# Editing a minibinder against a Phycisphaerae flavoprotein domain

The target was the DNA/pantothenate metabolism flavoprotein C-terminal domain-containing protein from Phycisphaerae.

Target sequence: MTPSTSHEPRILITAGPTLEHLDPVRGILNRSSGKMGLALAKACSERGFPVQVLLGPVESSMQDEFRKHGQVAAYQTSGELEGLLAKFWPKHDLLFMAAAVSDLRPTEISESKLPRSAVSIQLEPVPDLLALLAKEWPSHGIRIGFALECEDQLLSRARKKLESKACHAIAANPLATVGSDAVSGTWITPEGQVALGQLEKSQYAVELLDRSLQLWSDESG

Starting minibinder: SEEEELDAKFFSKLGSLISLAAAKNRETGGSQRVTYTEAKVDEVDEEEVPADVGKEIYDFEKGRPV

Predicted structure:
Amino acid sequence: MTPSTSHEPRILITAGPTLEHLDPVRGILNRSSGKMGLALAKACSERGFPVQVLLGPVESSMQDEFRKHGQVAAYQTSGELEGLLAKFWPKHDLLFMAAAVSDLRPTEISESKLPRSAVSIQLEPVPDLLALLAKEWPSHGIRIGFALECEDQLLSRARKKLESKACHAIAANPLATVGSDAVSGTWITPEGQVALGQLEKSQYAVELLDRSLQLWSDESG
Amino acid sequence: SEEEELDAKFFSKLGSLISLAAAKNRETGGSQRVTYTEAKVDEVDEEEVPADVGKEIYDFEKGRPV
């Protein structure tokens, strides 16, 4: 008898950047390729899990890759992502919040093309989407966050994010490994932390999935 | 064209300024104001922008960053 498999979790993944409109012809874009989210989607689909992906503006070849591994609903802005999360999260059980959501967005979008020499832009914080989900659905599912920080502040900042985002775990990666095929991540929960060692990105995604499934099993059983 | 090149240069610099505002937001939290004019804009060291807060200005007509 496997008590951890009373039912299969419905998996939701966010991936890619957000795009915050500035004027009719330009927007503010976080840099993100979506590669971590894709690695997670691949790991999930190869295990036979149905996957829903909420996908930001990434290259079309990357969009095609995501569609091989799950259903895709696209977003552009942080506000659109918030709306999709409100729609999809109550119908899912395990969230990987791997999207690179902007810290800031314009308070107002210019109705006309901004001139070169007269730009003054008021920016406001983007709401913390994981924290919002935890507030709206406090007893629902398992939520996994991601942190990318300088090595000297990685664990302290990731632990603060675990608390402020009210998520069940944070996968923390050092900034120095950006663009590398290998990841030296740390898994952080309220109970402690585990260095996962240096792993290829596909292996790292499998490790994150296994640990997330354990959290799901513990919650369910 | 020359006008398009001037626009691209200006808005690329604006992207750098917004990135620095985001870095400051991580330290202070809250709203930020970014002004880019010829006069008295605080000079920013673009090399000090952490990669994890880097932002670009996206050009909808070209379908790519400026």

All structures, and all verdicts on whether an edit strengthened, weakened or maintained binding, were computed rather than measured.

## 1. L14F

Binder Leu14, in the first helix, rested against target Val119 and Ile121. The L14F variant was predicted to bind far less avidly than the starting design, which remained the incumbent. It could not be placed reliably on the target, perhaps because a rigid ring did not fit the space that leucine had filled.

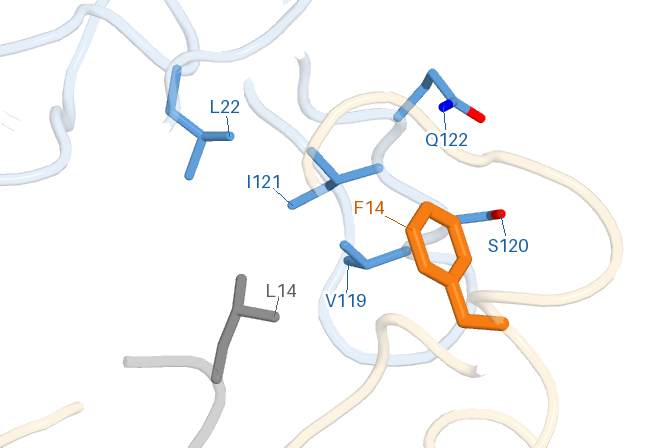
L14F is overlaid on the earlier pose near target Val119 and Ile121, with the old side chain gray, the new one orange and target residues blue. Here and below, any dashes link polar atoms that lie close in one sampled model; the text counts only contacts that most of the models share.

## 2. F10M/R26N

In the binder's first helix, Phe10 lay against target Arg116, Ser117 and Val119, while binder Arg26 formed a salt bridge with target Glu149 close to target Arg157. F10M/R26N appeared highly detrimental to predicted binding. No dependable complex emerged. Lost aromatic packing or a lost charge pair could have been responsible.

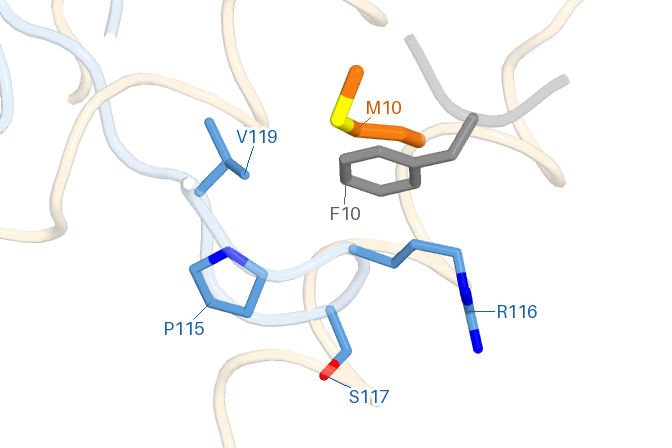
F10M is overlaid on the earlier pose beside target Arg116, Ser117 and Val119.

## 3. F11Q/G54Q

Binder Phe11, in the first helix, contacted target Arg26 and Leu114, and binder loop residue Gly54 grazed target Leu29 through Arg31. The F11Q/G54Q variant was modelled as a far better binder and became the incumbent.

Gln11 hydrogen-bonded to target Arg26, whereas Gln54 stayed peripheral. Binder Phe10, Thr35 and Glu38 gained packing against target Arg26, Ser120 and Arg116, respectively, although the bridge to target Glu149 disappeared. A polar amide may have suited target Arg26 better than a phenyl ring, but neither edit was tested alone.

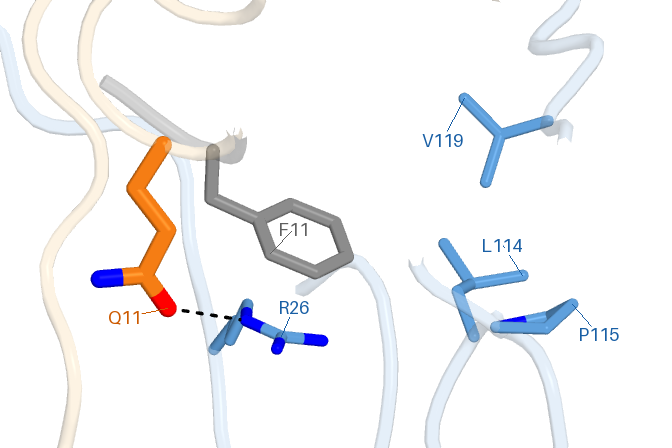
F11Q is shown with target Arg26 and Leu114.

## 4. L6K/T37E

Binder Leu6, in the first helix, leaned on target Arg116, and binder Thr37, in the first strand, brushed target Ser117 and Ala118. By the predictions, L6K/T37E was a non-event for binding, and the incumbent stayed. Lys6 still lay against Arg116 despite their like charges, and Glu37 remained marginal. Lysine's flexible hydrocarbon stem probably stood in for leucine.

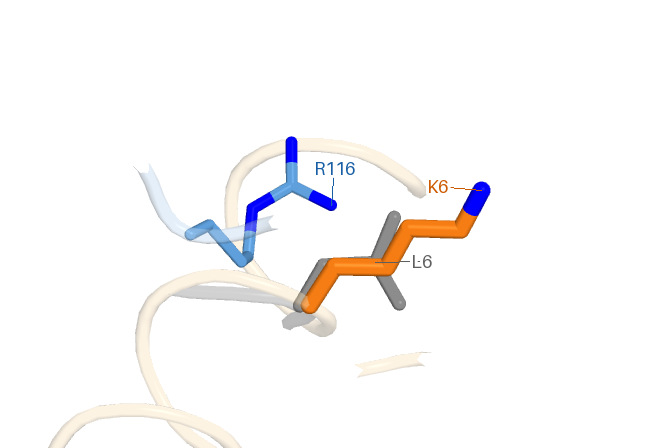
L6K is shown beside target Arg116.

## 5. S31R/K55G

Binder loop residue Ser31 skimmed target Gln122 through Pro125. Binder Lys55, in the second strand, contacted target Ile28 and Asn30 and formed a salt bridge with target Asp103. S31R/K55G strongly disfavored predicted binding.

Arg31 gained a salt bridge with target Glu124, while Gly55 hardly reached the target. Glycine may have loosened the strand, or arginine may have strained the loop, outweighing the new charge pair.

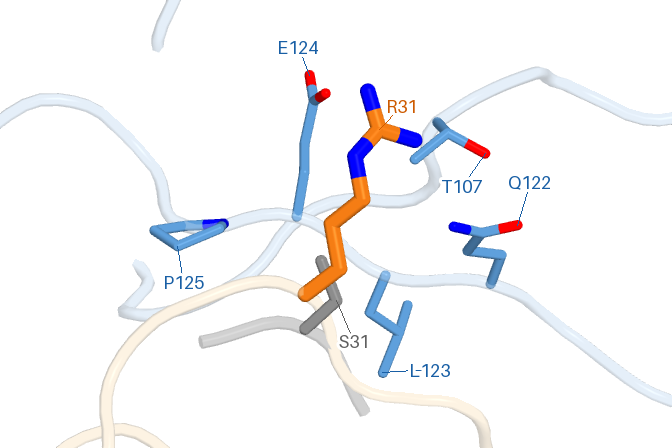
S31R is shown with target Gln122, Glu124 and Pro125.

## 6. S31H/Y36F

Binder Ser31 had only glancing contacts, and binder Tyr36, in the first strand, shared a backbone hydrogen bond with target Val119. After S31H/Y36F, the binder was expected to bind more loosely than the incumbent.

His31 met target Glu124, and Phe36 kept the backbone bond while adding packing against Val119. However, binder Arg33 and Thr35 lost packing against target Gln122 and Ser120, suggesting a less snug strand.

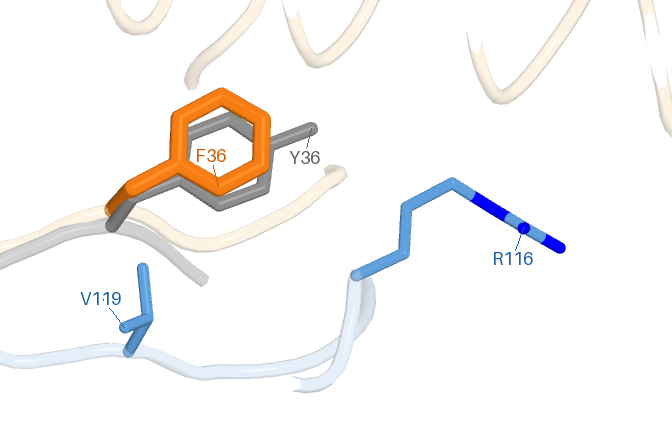
Y36F is shown with target Arg116 and Val119.

## 7. F10W/R33Q

Binder Phe10 now nestled against target Arg26, Arg116 and Val119, while binder Arg33, in the first strand, hydrogen-bonded to target Ser120 and Gln122. The F10W/R33Q variant was predicted to bind less avidly than the incumbent.

Both new residues kept those contacts, and Trp10 added a hydrogen bond to the backbone of target Ser117. Yet binder Glu38 lost its salt bridge with target Arg116, and binder Thr35 lost its packing. The larger ring may have displaced its neighbors, though Gln33 could also have contributed.

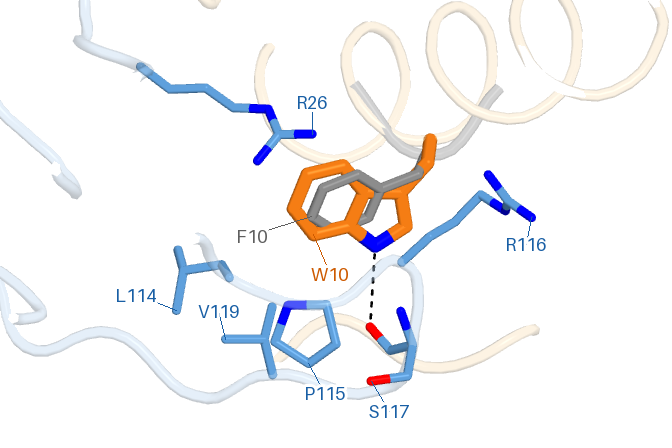
F10W is shown among target Arg26, Arg116, Ser117 and Val119.

## 8. K55A

Binder Lys55 reached from the second strand to target Ile28, Asn30 and Asp103. K55A appeared inconsequential for predicted binding and was not kept.

Ala55 made little contact, while binder Ala22 met target Asp103 and binder Asp52 paired with target Arg157, possibly compensating. The lysine therefore seemed dispensable, which pointed to glycine itself or Arg31 as the problem in variant 5.

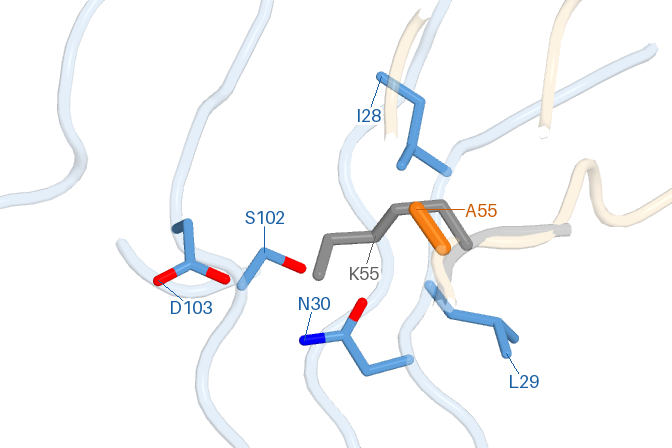
K55A is shown with target Ile28, Asn30 and Asp103.

## 9. S31F/Q32K

Next to the lightly engaged binder Ser31, first-strand residue Gln32 touched target Leu104 and shared a backbone hydrogen bond with target Leu123. The S31F/Q32K variant was modelled as a far worse binder than the incumbent.

The binder shifted on the target, leaving Phe31 just within reach of target Asp128 and Lys32 without a lasting partner. This end of the strand had probably come unpaired, though either edit could have caused it.

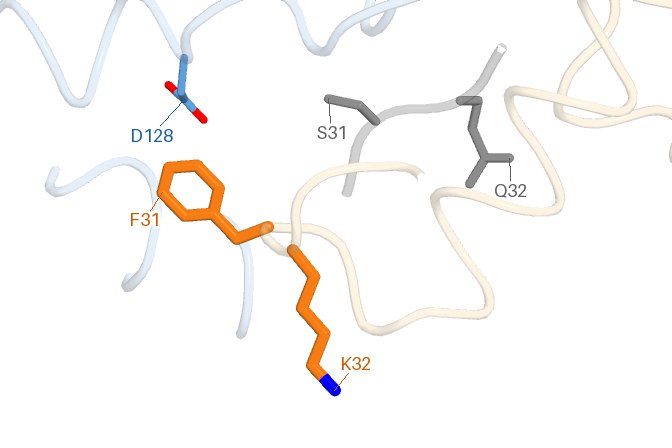
S31F/Q32K is shown near target Asp128, with the old binder overlaid on the new pose.

## 10. Y36L

Binder Tyr36 held target Val119 through its backbone. As the predictions had it, Y36L was a gain for binding, and it joined F11Q/G54Q in the new incumbent.

Leu36 kept the same bond, so its own contacts did not explain the gain. Elsewhere, binder Asp7 and Glu27 formed salt bridges with target Arg26 and Arg157, and binder Leu14 settled against target Val119, while binder Leu6 and Phe10 gave up some packing. The smaller side chain may have let the first helix reseat.

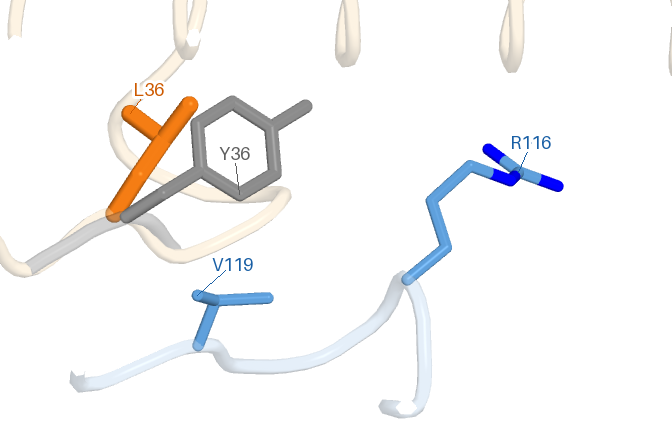
Y36L is shown with target Arg116 and Val119.

## 11. G30E

Binder loop residue Gly30 lightly touched target Leu104 and Pro125. G30E had a neutral influence on predicted binding, and the incumbent stayed. Glu30 found no stable partner. Binder Glu27 lost its salt bridge, but binder Arg26 no longer sat near the like-charged target Lys161, so the effects may have cancelled.

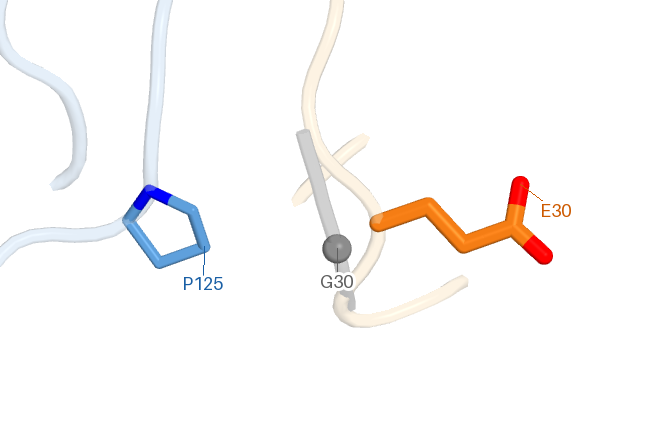
G30E is shown near target Pro125.

## 12. R26W/E38Q

Binder Arg26 lay near the positive target residues Arg157 and Lys161. Binder Glu38, in the second helix, formed a salt bridge with target Arg116 and a backbone bond with target Ser117. After R26W/E38Q, the binder was expected to bind much more loosely than the incumbent.

Trp26 made no lasting contact, Gln38 kept only the backbone bond, and binder Asp7 and Glu27 lost their bridges. Removing the charge facing Arg116 was a plausible cause, though the tryptophan could not be ruled out.

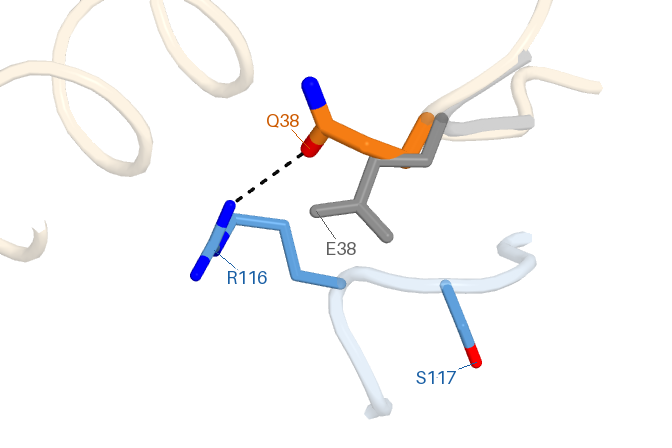
E38Q is shown with target Arg116 and Ser117.

## 13. L6K

In this incumbent, binder Leu6 only grazed target Arg116. The L6K variant was predicted to bind about as well and was not adopted. Lys6 made equally faint contact, suggesting, as variant 4 had, a tolerant position at the rim.

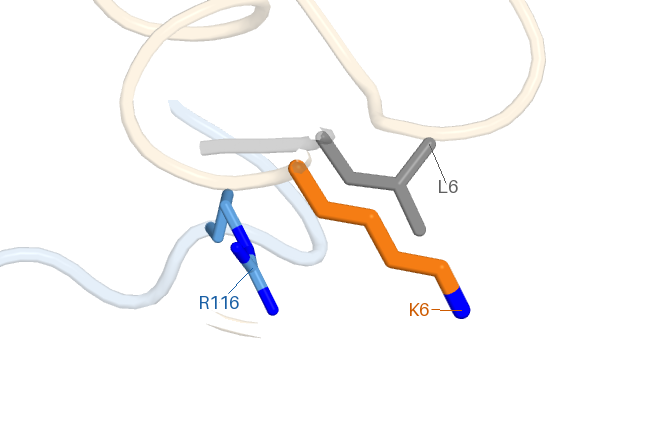
L6K is shown near target Arg116.

## 14. E27W/V66W

Binder Glu27, in the first helix, paired with target Arg157, while the binder's terminal Val66 had no regular partner. E27W/V66W appeared highly detrimental to predicted binding.

Trp27 scarcely reached Arg157, and Trp66 stayed unengaged. Binder Asp7 lost its bridge, Thr35 its packing and Glu38 its backbone bond. Since variant 11 had shed the Glu27 bridge without net cost, these wider losses may have mattered more.

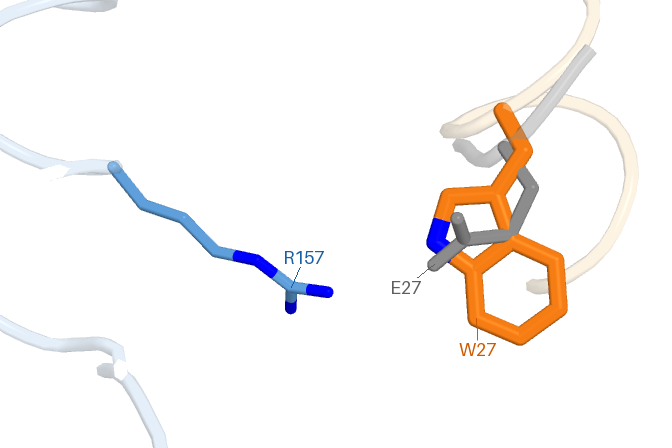
E27W is shown beside target Arg157.

## 15. T35D

Binder Thr35, in the first strand, sat against target Ser120. The T35D variant was modelled as a far worse binder than the incumbent.

Asp35 only brushed target Val119 and Ser120, and the contacts gained with Y36L vanished. Threonine's branched side chain favors strands whereas aspartate suits them poorly, so a less stable strand may have unsettled the neighboring helix.

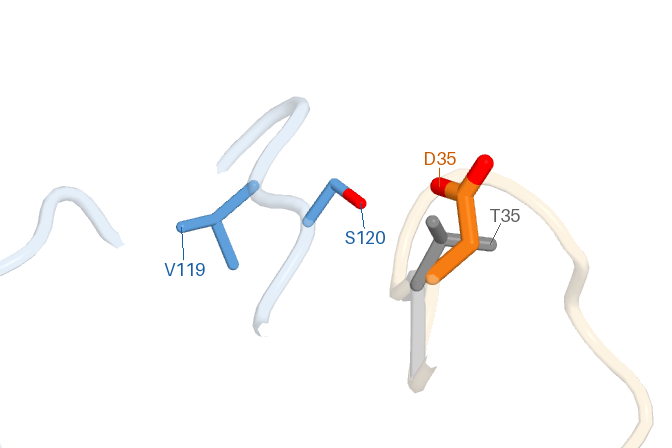
T35D is shown with target Val119 and Ser120.

## What the predictions favor

The best design carried F11Q/Y36L/G54Q and was predicted to bind far better than the start, with a confidently modelled interface.

Final sequence: SEEEELDAKFQSKLGSLISLAAAKNRETGGSQRVTLTEAKVDEVDEEEVPADVQKEIYDFEKGRPV

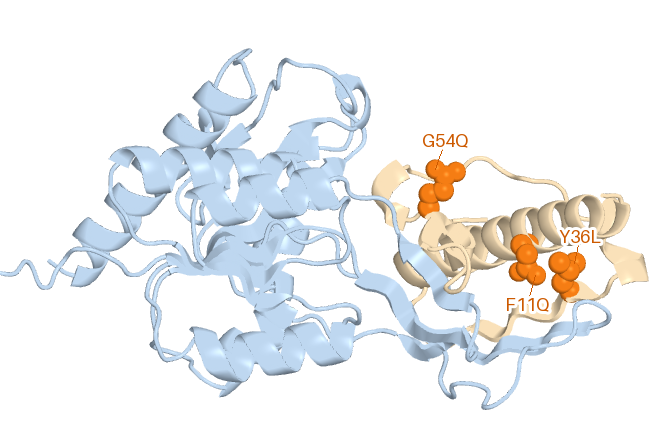
The final complex is shown with the target pale blue, the binder pale orange and the F11Q/Y36L/G54Q side chains as orange spheres.

The predictions favored a binder that paired its backbone with two stretches of the target. Binder Gln32, Val34, Leu36 and Glu38 ran along target Leu123, Ile121, Val119 and Ser117, while binder Glu56, Tyr58 and Phe60 followed target Leu29, Gly27 and Val25. Hydrophobic binder residues Phe10, Leu14 and Ile18 covered target Val119, Ile121, Leu123 and Ile28, and the aromatic binder residues Tyr58 and Phe60 lay against target Leu19.

The target's arginines were met by acidic binder residues: Glu3 and Glu38 for Arg116, Asp7 for Arg26, Glu56 for Arg31 and, less critically, Glu27 for Arg157. The favored binder also had threonine at 35, leucine at 36 and a polar glutamine at 11, the last tested only alongside Gln54. Binder positions 6, 30 and 37 tolerated the charged residues tried, and 55 tolerated alanine.

The predictions argued most directly against phenylalanine at binder position 14 and aspartate at 35. Paired edits also cast doubt on enlarging binder Ser31, replacing Phe10, neutralizing Glu38, putting glycine in a strand and adding tryptophans with nothing to pack against.